# Shaping a minibinder for an ArsR family regulator

The target is a DNA-binding transcriptional regulator of the ArsR family, from Pseudomonadota. The site is mostly helical, combining residues near the start of the chain with a stretch much further along.

Target sequence: MSDPFRALADESRRLLLDRLFAENGQSLVKLCDGLAMSRQAVSKHLAILEAANLIAVRKSGREKRHYLNPVPLAKIVRRWIGKFEDVRLVALLDTEAKPPIKRPSAPSRRRRLPASVR

The starting binder has 66 residues in three helices: SSERDAALILLADSMPAAVRANPGATEEQVRRYYDRLAREAESPEAVRIIREGEERALEIIRRRQQ

The two are predicted to dock like this:
């Protein structure tokens, strides 16, 4: 399976994914509309995204339509992004005084085993 | 892991739109958010992408203050 970081590291590819998130099922021509990129460059990026399983491509008549594949993105979001969602909400959306959602915890002290092995 | 860094750059990339949607967002809030993402990143390339996102988000706020 292709490395998701490599596929997502390019700003143009993230922009294309954002466009498909806002309106799924777009043709190459429609995706190019308003971009400062050639159709050849956009087509190359879409091929990279398809190879990484981040989009699916379907033929509809004479056109190919491009669809965001939510499965690999949802896996990444569920595993990692949830850890940081509280920070995003507190940073941008919490403008009212409210009790803290989480309480301070006294971490249990855990002692490593003595380094008597090896 | 590469999945961790992928998640971090997706979060970094989504913040400019969130700042556009929230006129009350401040530079301090944005810097705090991106500092947290950068601390969690494992590769220098992910850090650079996170900081690029931060620059875009801060620019949105600064244009409002003109």
């Amino acid at each position: 399976m292709s490395d998701p970081f490599r596929a997502l590291a390019d700003e143009s590819r993230r922009l294309l994914l954002d466009r498909l998130f806002a309106e799924n099922g777009q043709s190459l021509v429609k995706l190019c509309d308003g971009l400062a990129m050639s159709r050849q460059a956009v087509s190359k990026h879409l091929a990279i995204l398809e190879a990484a399983n981040l989009i699916a491509v379907r033929k509809s008549g004479r056109e190919k339509r491009h669809y965001l594949n939510p499965v690999p993105l949802a896996k990444i979001v569920r595993r990692w992004i949830g850890k940081f969602e509280d920070v995003r909400l507190v940073a941008l959306l919490d403008t009212e005084a409210k009790p803290p959602i989480k309480r301070p915890s006294a971490p249990s002290r855990r002692r490593r085993l003595p380094a008597s092995v090896r | 892991s590469s999945e961790r860094d992928a998640a971090l750059i997706l979060l970094a990339d989504s913040m400019p739109a969130a700042v556009r949607a929230n006129p009350g967002a401040t530079e301090e809030q944005v810097r705090r958010y991106y500092d947290r993402l950068a601390r969690e990143a494992e590769s220098p390339e992910a850090v650079r992408i996170i900081r690029e996102g931060e620059e875009r988000a801060l620019e949105i706020i600064r244009r409002r203050q003109q």

The structures and the effects of each mutation are computed from a model of the interface, not measured. Mutations are always in the binder, and each design is compared with the template, the best design so far.

## 1. Alanine 46 to arginine

Changing alanine 46 to arginine lowers predicted affinity. Both side chains reach from the third helix to target Phe5, but arginine also brings a positive charge near target Arg6. Repulsion is a plausible cause, and the starting binder remains the template.

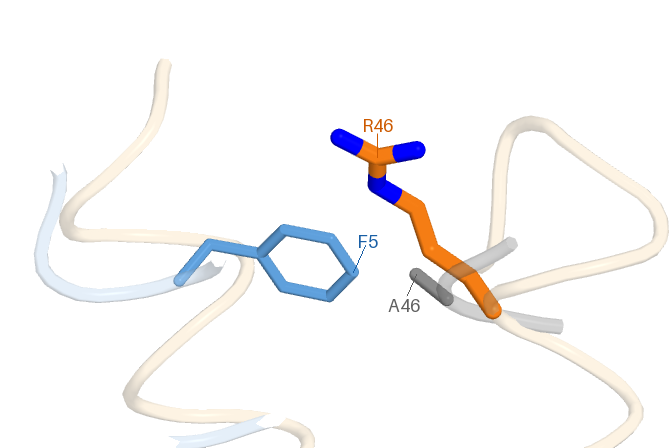
Alanine 46 to arginine beside target Phe5, with the old side chain gray, the new one orange and the target blue. Throughout, dashed lines are the polar contacts of just the one model drawn; the text goes by what most predictions agree on, which may be fewer bonds.

## 2. Arginine 4 to lysine, leucine 11 to phenylalanine

With these two first-helix mutations, predicted affinity rises sharply. Lys4 rests on target Trp80 as arginine did. Phe11 keeps leucine's contacts with target Ile81 and Phe84 and adds Val77 and Trp80, suggesting that the ring fills this hydrophobic patch more fully. This design alone cannot divide the credit, and both mutations enter the template.

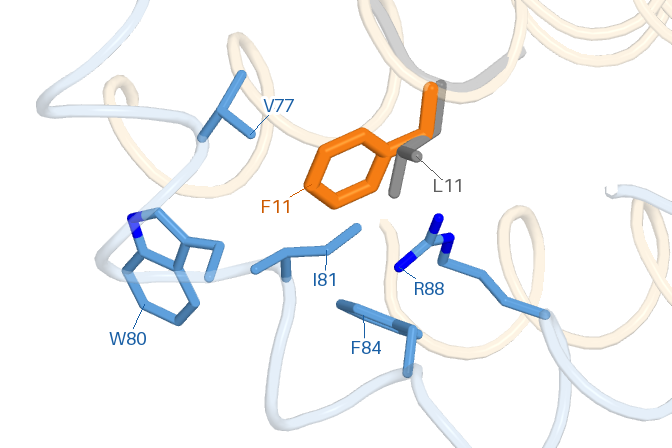
Leucine 11 to phenylalanine among target Val77, Trp80, Ile81 and Phe84.

## 3. Isoleucine 9 to arginine, valine 30 to lysine

This pair is expected to make a much weaker binder, and the model finds no reliable placement for it. Ile9 lay against target Phe5 and Leu8, while Val30 had no consistent target contact. A charge on that greasy surface may be costly, though Lys30 could also disturb the binder itself.

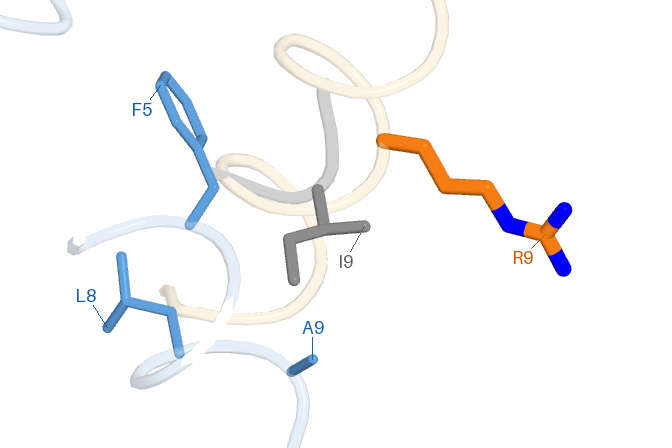
Isoleucine 9 to arginine, with target Phe5, Leu8 and Ala9.

## 4. Alanine 25 to asparagine

Predicted affinity falls when alanine 25 becomes asparagine. This loop position had no lasting contact, and asparagine only grazes target Leu92. Elsewhere, binder Arg36 loses its links to target Lys83 and Asp86, but the contacts offer no clear explanation.

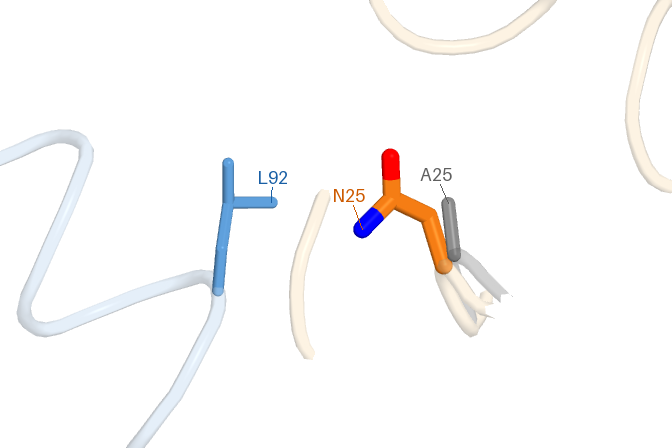
Alanine 25 to asparagine near target Leu92, with the old binder overlaid on the new pose.

## 5. Aspartate 13 to tryptophan, serine 14 to arginine, alanine 21 to arginine

Together, these three are expected to give a stronger binder. Asp13 formed a salt bridge with target Arg14 but sat near the like charge of target Asp18. Trp13 instead spreads over target Arg14, Leu17, Asp18 and Phe21, and hydrogen-bonds to that aspartate.

The binder's own new Arg14 pairs with target Asp18 and leans on Phe21, while binder Arg21 just brushes target Glu96. The first helix now seems a better match for this acidic, partly hydrophobic surface, and all three mutations carry forward.

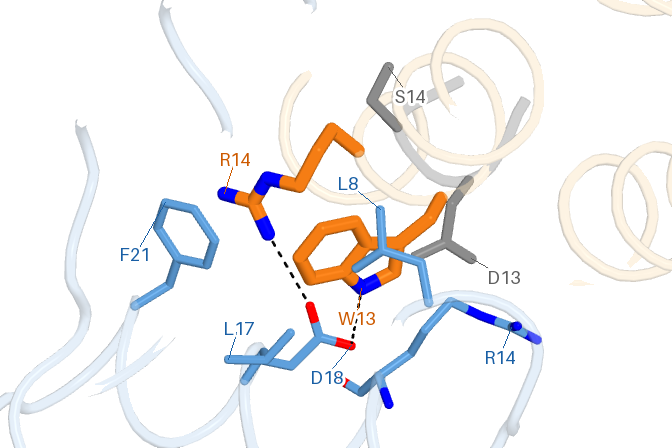
Aspartate 13 to tryptophan and serine 14 to arginine, with target Arg14, Leu17, Asp18 and Phe21.

## 6. Tryptophan 13 to methionine, arginine 36 to lysine

Here predicted affinity falls. Of tryptophan's partners, Met13 keeps only target Arg14. In the second helix, Lys36 still meets target Phe84 but lacks arginine's hydrogen bond to the Lys83 backbone and salt bridge to Asp86. Either mutation could contribute.

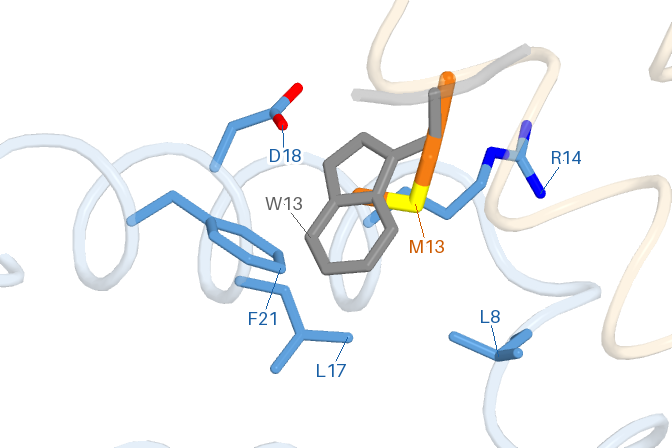
Tryptophan 13 to methionine, with target Arg14, Leu17, Asp18 and Phe21.

## 7. Arginine 36 to threonine

Changing arginine 36 to threonine leaves predicted affinity about level. Threonine touches target Val87 and gives up Lys83, Phe84 and Asp86. Arginine's polar links therefore look dispensable, which points to position 13 as the likelier problem in design 6. The template keeps Arg36.

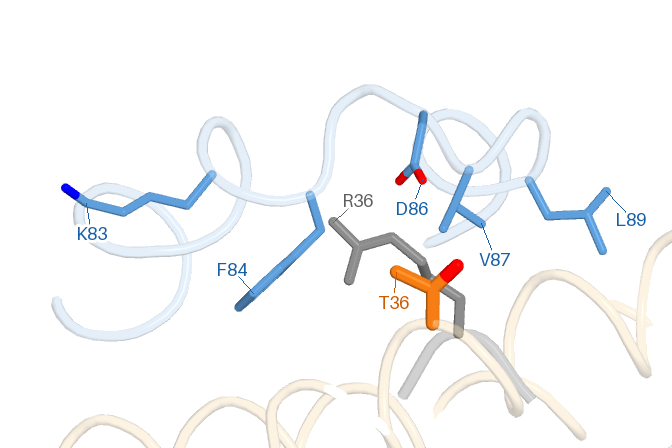
Arginine 36 to threonine, with target Lys83, Phe84, Asp86 and Val87.

## 8. Glutamate 40 to leucine, alanine 46 to lysine

Predicted affinity drops steeply with this pair. Position 40 still touches target Phe84 and position 46 target Phe5, but binder Arg36 and Glu45 lose their respective contacts with those rings. As in design 1, a long positive side chain may fit poorly at 46, although Leu40's share is unknown.

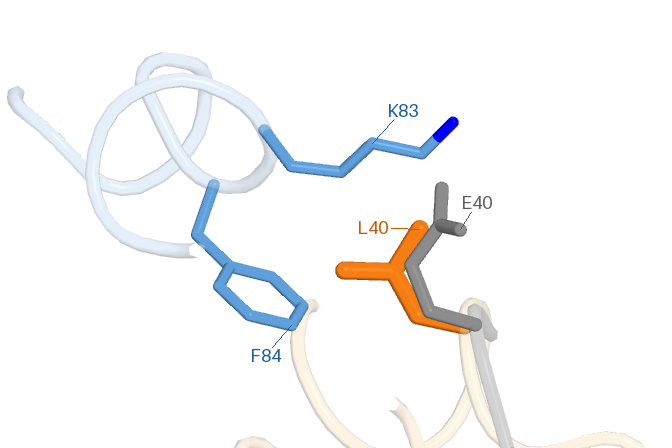
Glutamate 40 to leucine beside target Lys83 and Phe84.

## 9. Glutamate 3 to arginine, alanine 6 to asparagine

A far weaker binder is expected from these mutations, with no dependable pose. Glu3 formed a salt bridge with target Arg79, which arginine would tend to repel. Ala6 nestled against target Pro4 and Phe5, where a larger polar group may not fit. The two effects cannot be separated.

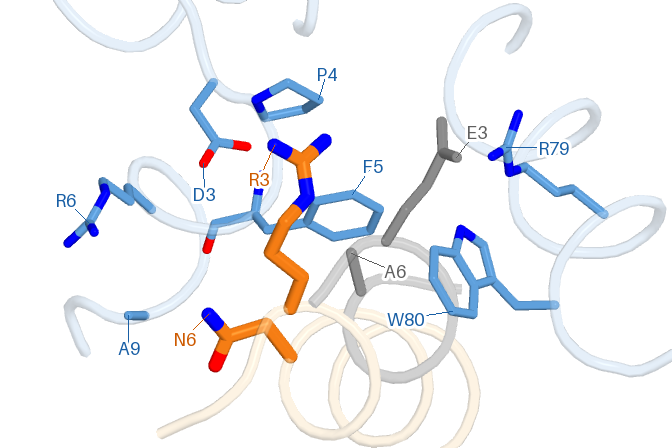
Glutamate 3 to arginine and alanine 6 to asparagine, with target Pro4, Phe5 and Arg79.

## 10. Alanine 7 to isoleucine, leucine 10 to phenylalanine, glutamate 45 to arginine

Predicted affinity falls sharply for this trio. The larger side chains do reach further: Ile7 adds target Phe5 and Ile76, and Phe10 adds target Leu8 and Val77. Arg45, however, trades contact with target Phe5 and a salt bridge to Arg6 for a hydrogen bond to the Ala9 backbone. Crowding or the lost charge pair may outweigh the extra contact.

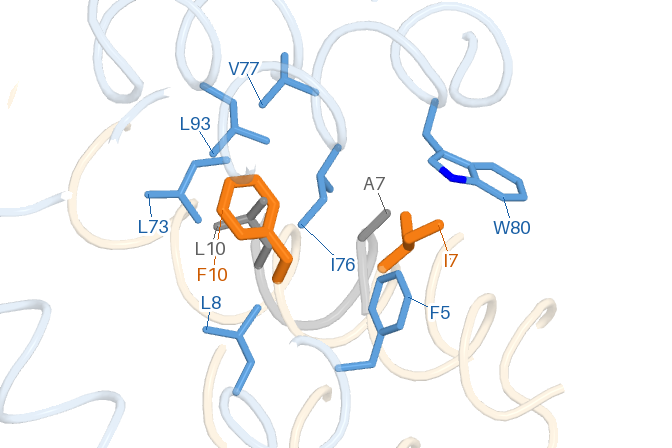
Alanine 7 to isoleucine and leucine 10 to phenylalanine, with target Phe5, Leu8, Ile76 and Val77.

## 11. Aspartate 5 to threonine, phenylalanine 11 to lysine, arginine 14 to lysine

This design is expected to bind far more weakly, and its placement is uncertain. In the template, Asp5 meets target Phe5, Phe11 covers the patch around target Trp80, and Arg14 pairs with target Asp18. Burying a charge at 11 is a natural suspect, but it is not tested alone.

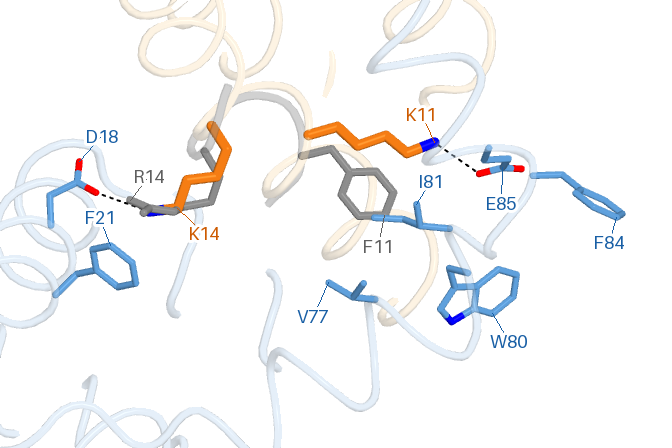
Phenylalanine 11 and arginine 14 to lysine, with target Asp18, Phe21, Trp80 and Phe84.

## 12. Phenylalanine 11 to leucine

Returning phenylalanine 11 to leucine lowers predicted affinity. Leucine retains target Phe84 but lets go of Val77, Trp80 and Ile81. This single mutation supports the idea that the aromatic ring contributed in design 2.

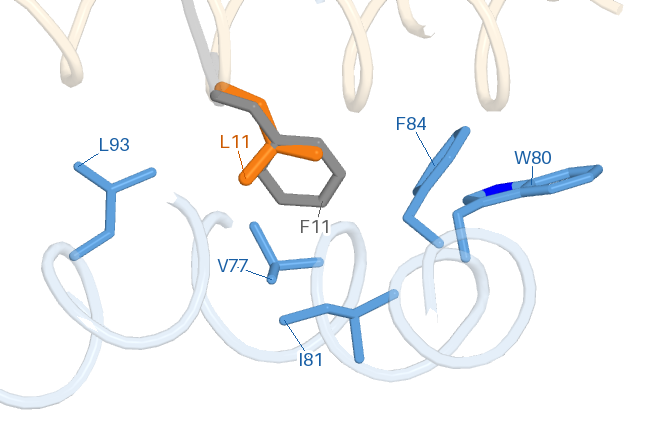
Phenylalanine 11 to leucine among target Val77, Trp80, Ile81 and Phe84.

## 13. Lysine 4 to asparagine, glutamine 29 to leucine

The expected result is a weaker binder. Asn4 stays on target Trp80 and removes a like charge near target Lys83, while position 29, in the second helix, shifts from target Leu92 to Arg88 and Leu89. These contacts do not explain the decline.

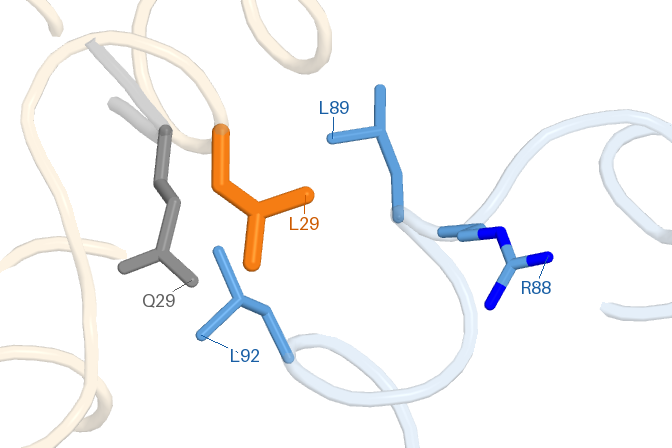
Glutamine 29 to leucine, with target Arg88, Leu89 and Leu92.

## 14. Methionine 15 to leucine, arginine 21 to tryptophan

With this pair, predicted affinity falls. Leu15 keeps methionine's contact with target Leu93 and adds Leu89 and Leu92. Position 21 goes from skimming target Glu96 to skimming Lys98. A largely exposed tryptophan might be unfavorable, but the cause is unclear.

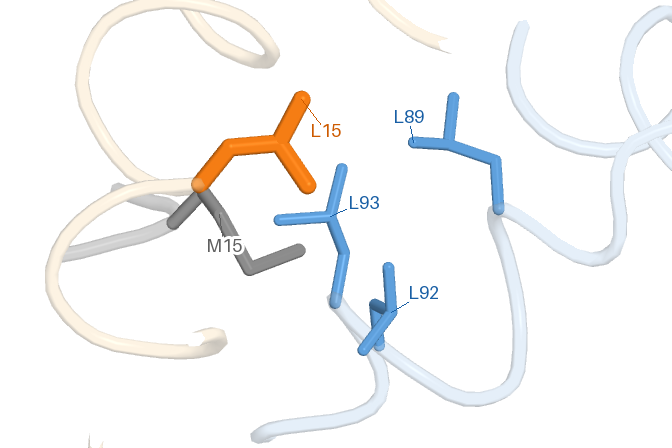
Methionine 15 to leucine, with target Leu89, Leu92 and Leu93.

## 15. Arginine 14 to isoleucine

Changing arginine 14 to isoleucine is expected to weaken binding. Isoleucine finds target Leu93 but abandons the salt bridge to Asp18 and the contact with Phe21. That hydrophobic contact apparently cannot replace what arginine offers.

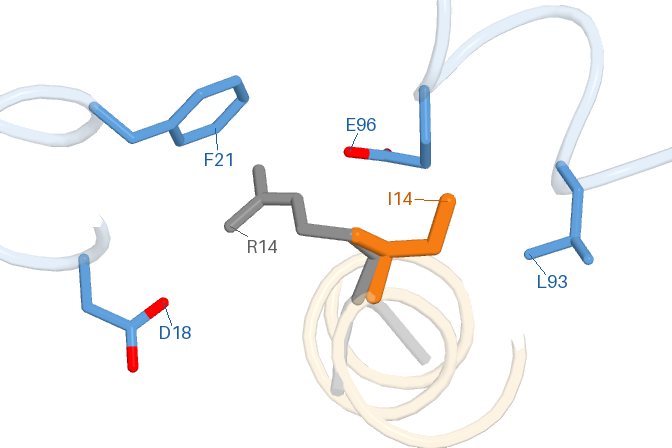
Arginine 14 to isoleucine, with target Asp18, Phe21 and Leu93.

## 16. Alanine 25 to valine

Predicted affinity rises when alanine 25 becomes valine. The loop residue now reaches target Leu89, and a small hydrophobic branch plausibly suits these leucines better than polar asparagine did. Elsewhere, binder Trp13 gains target Leu8, and binder Arg14 gains a salt bridge and a backbone hydrogen bond with target Glu96. Val25 joins the template.

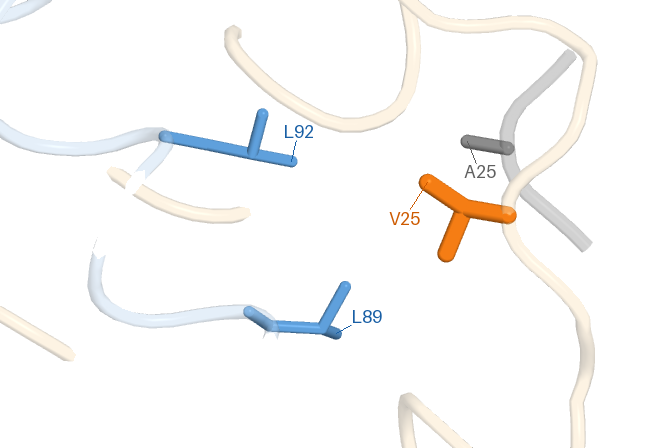
Alanine 25 to valine beside target Leu89 and Leu92.

## 17. Arginine 14 to alanine, alanine 18 to glycine

These mutations bring a large fall in predicted affinity. Ala14 loses target Asp18, Phe21 and Glu96 and scarcely reaches Leu93. Ala18 rested on target Leu92 and Glu96, whereas glycine only brushes Leu92 and may also loosen the helix.

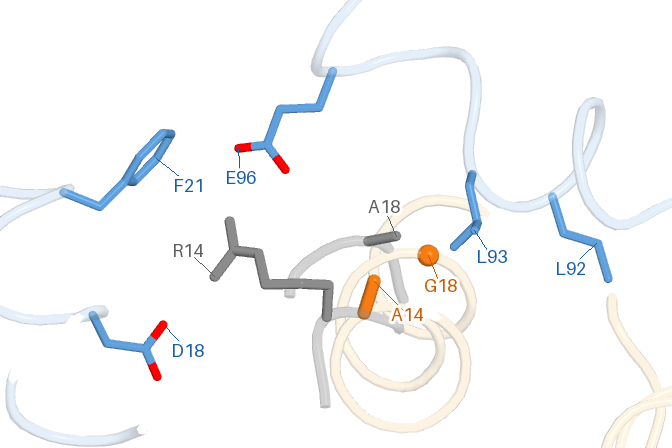
Arginine 14 to alanine and alanine 18 to glycine, with target Asp18, Phe21, Leu92 and Glu96.

## 18. Arginine 14 to glutamate

With glutamate in place of arginine 14, the binder is expected to be weaker. A negative charge now sits near target Asp18 and Glu96, probably turning attraction into repulsion. The template stands.

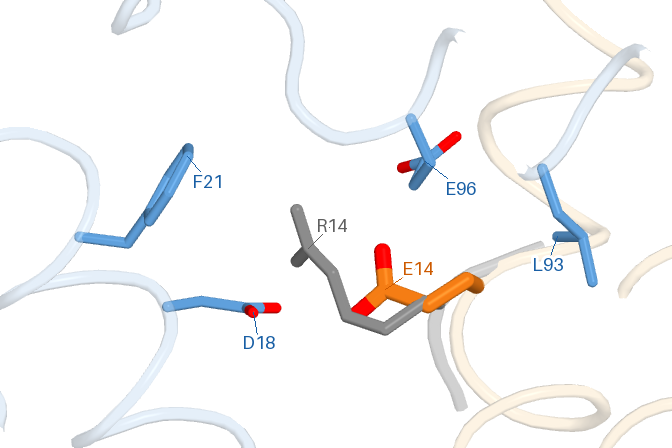
Arginine 14 to glutamate, with target Asp18, Phe21 and Glu96.

## What this target wants

Design 16 is the best overall, with predicted affinity far above the start and a confidently modelled interface. Its new residues are Lys4, Phe11, Trp13, Arg14, Arg21 and Val25.

Final sequence: SSEKDAALILFAWRMPAAVRRNPGVTEEQVRRYYDRLAREAESPEAVRIIREGEERALEIIRRRQQ

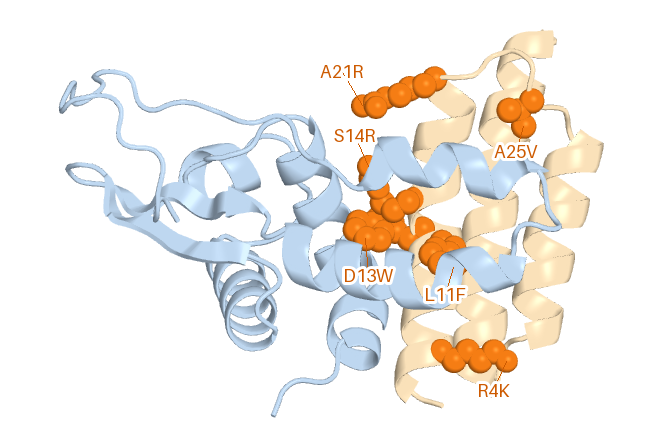
The final complex, with the target pale blue, the binder pale orange and the side chains that differ from the start as orange spheres.

The predictions favor an interface carried mainly by the binder's first helix. Single mutations support an aromatic ring at 11 for target Val77, Trp80, Ile81 and Phe84, arginine at 14 for target Asp18 and Glu96, and a small branched hydrophobic residue at loop position 25 for target Leu89. Tryptophan at 13 also looks valuable, though it never changes alone. Position 36 tolerates threonine.

The predictions disfavor arginine at 46, asparagine at 25, and isoleucine or glutamate at 14. Less certainly, the combined mutations argue against charges at 9 and 11, extra bulk at 6, 7 and 10, and reversing the charge of Glu3 or Glu45, which pair with target Arg79 and Arg6.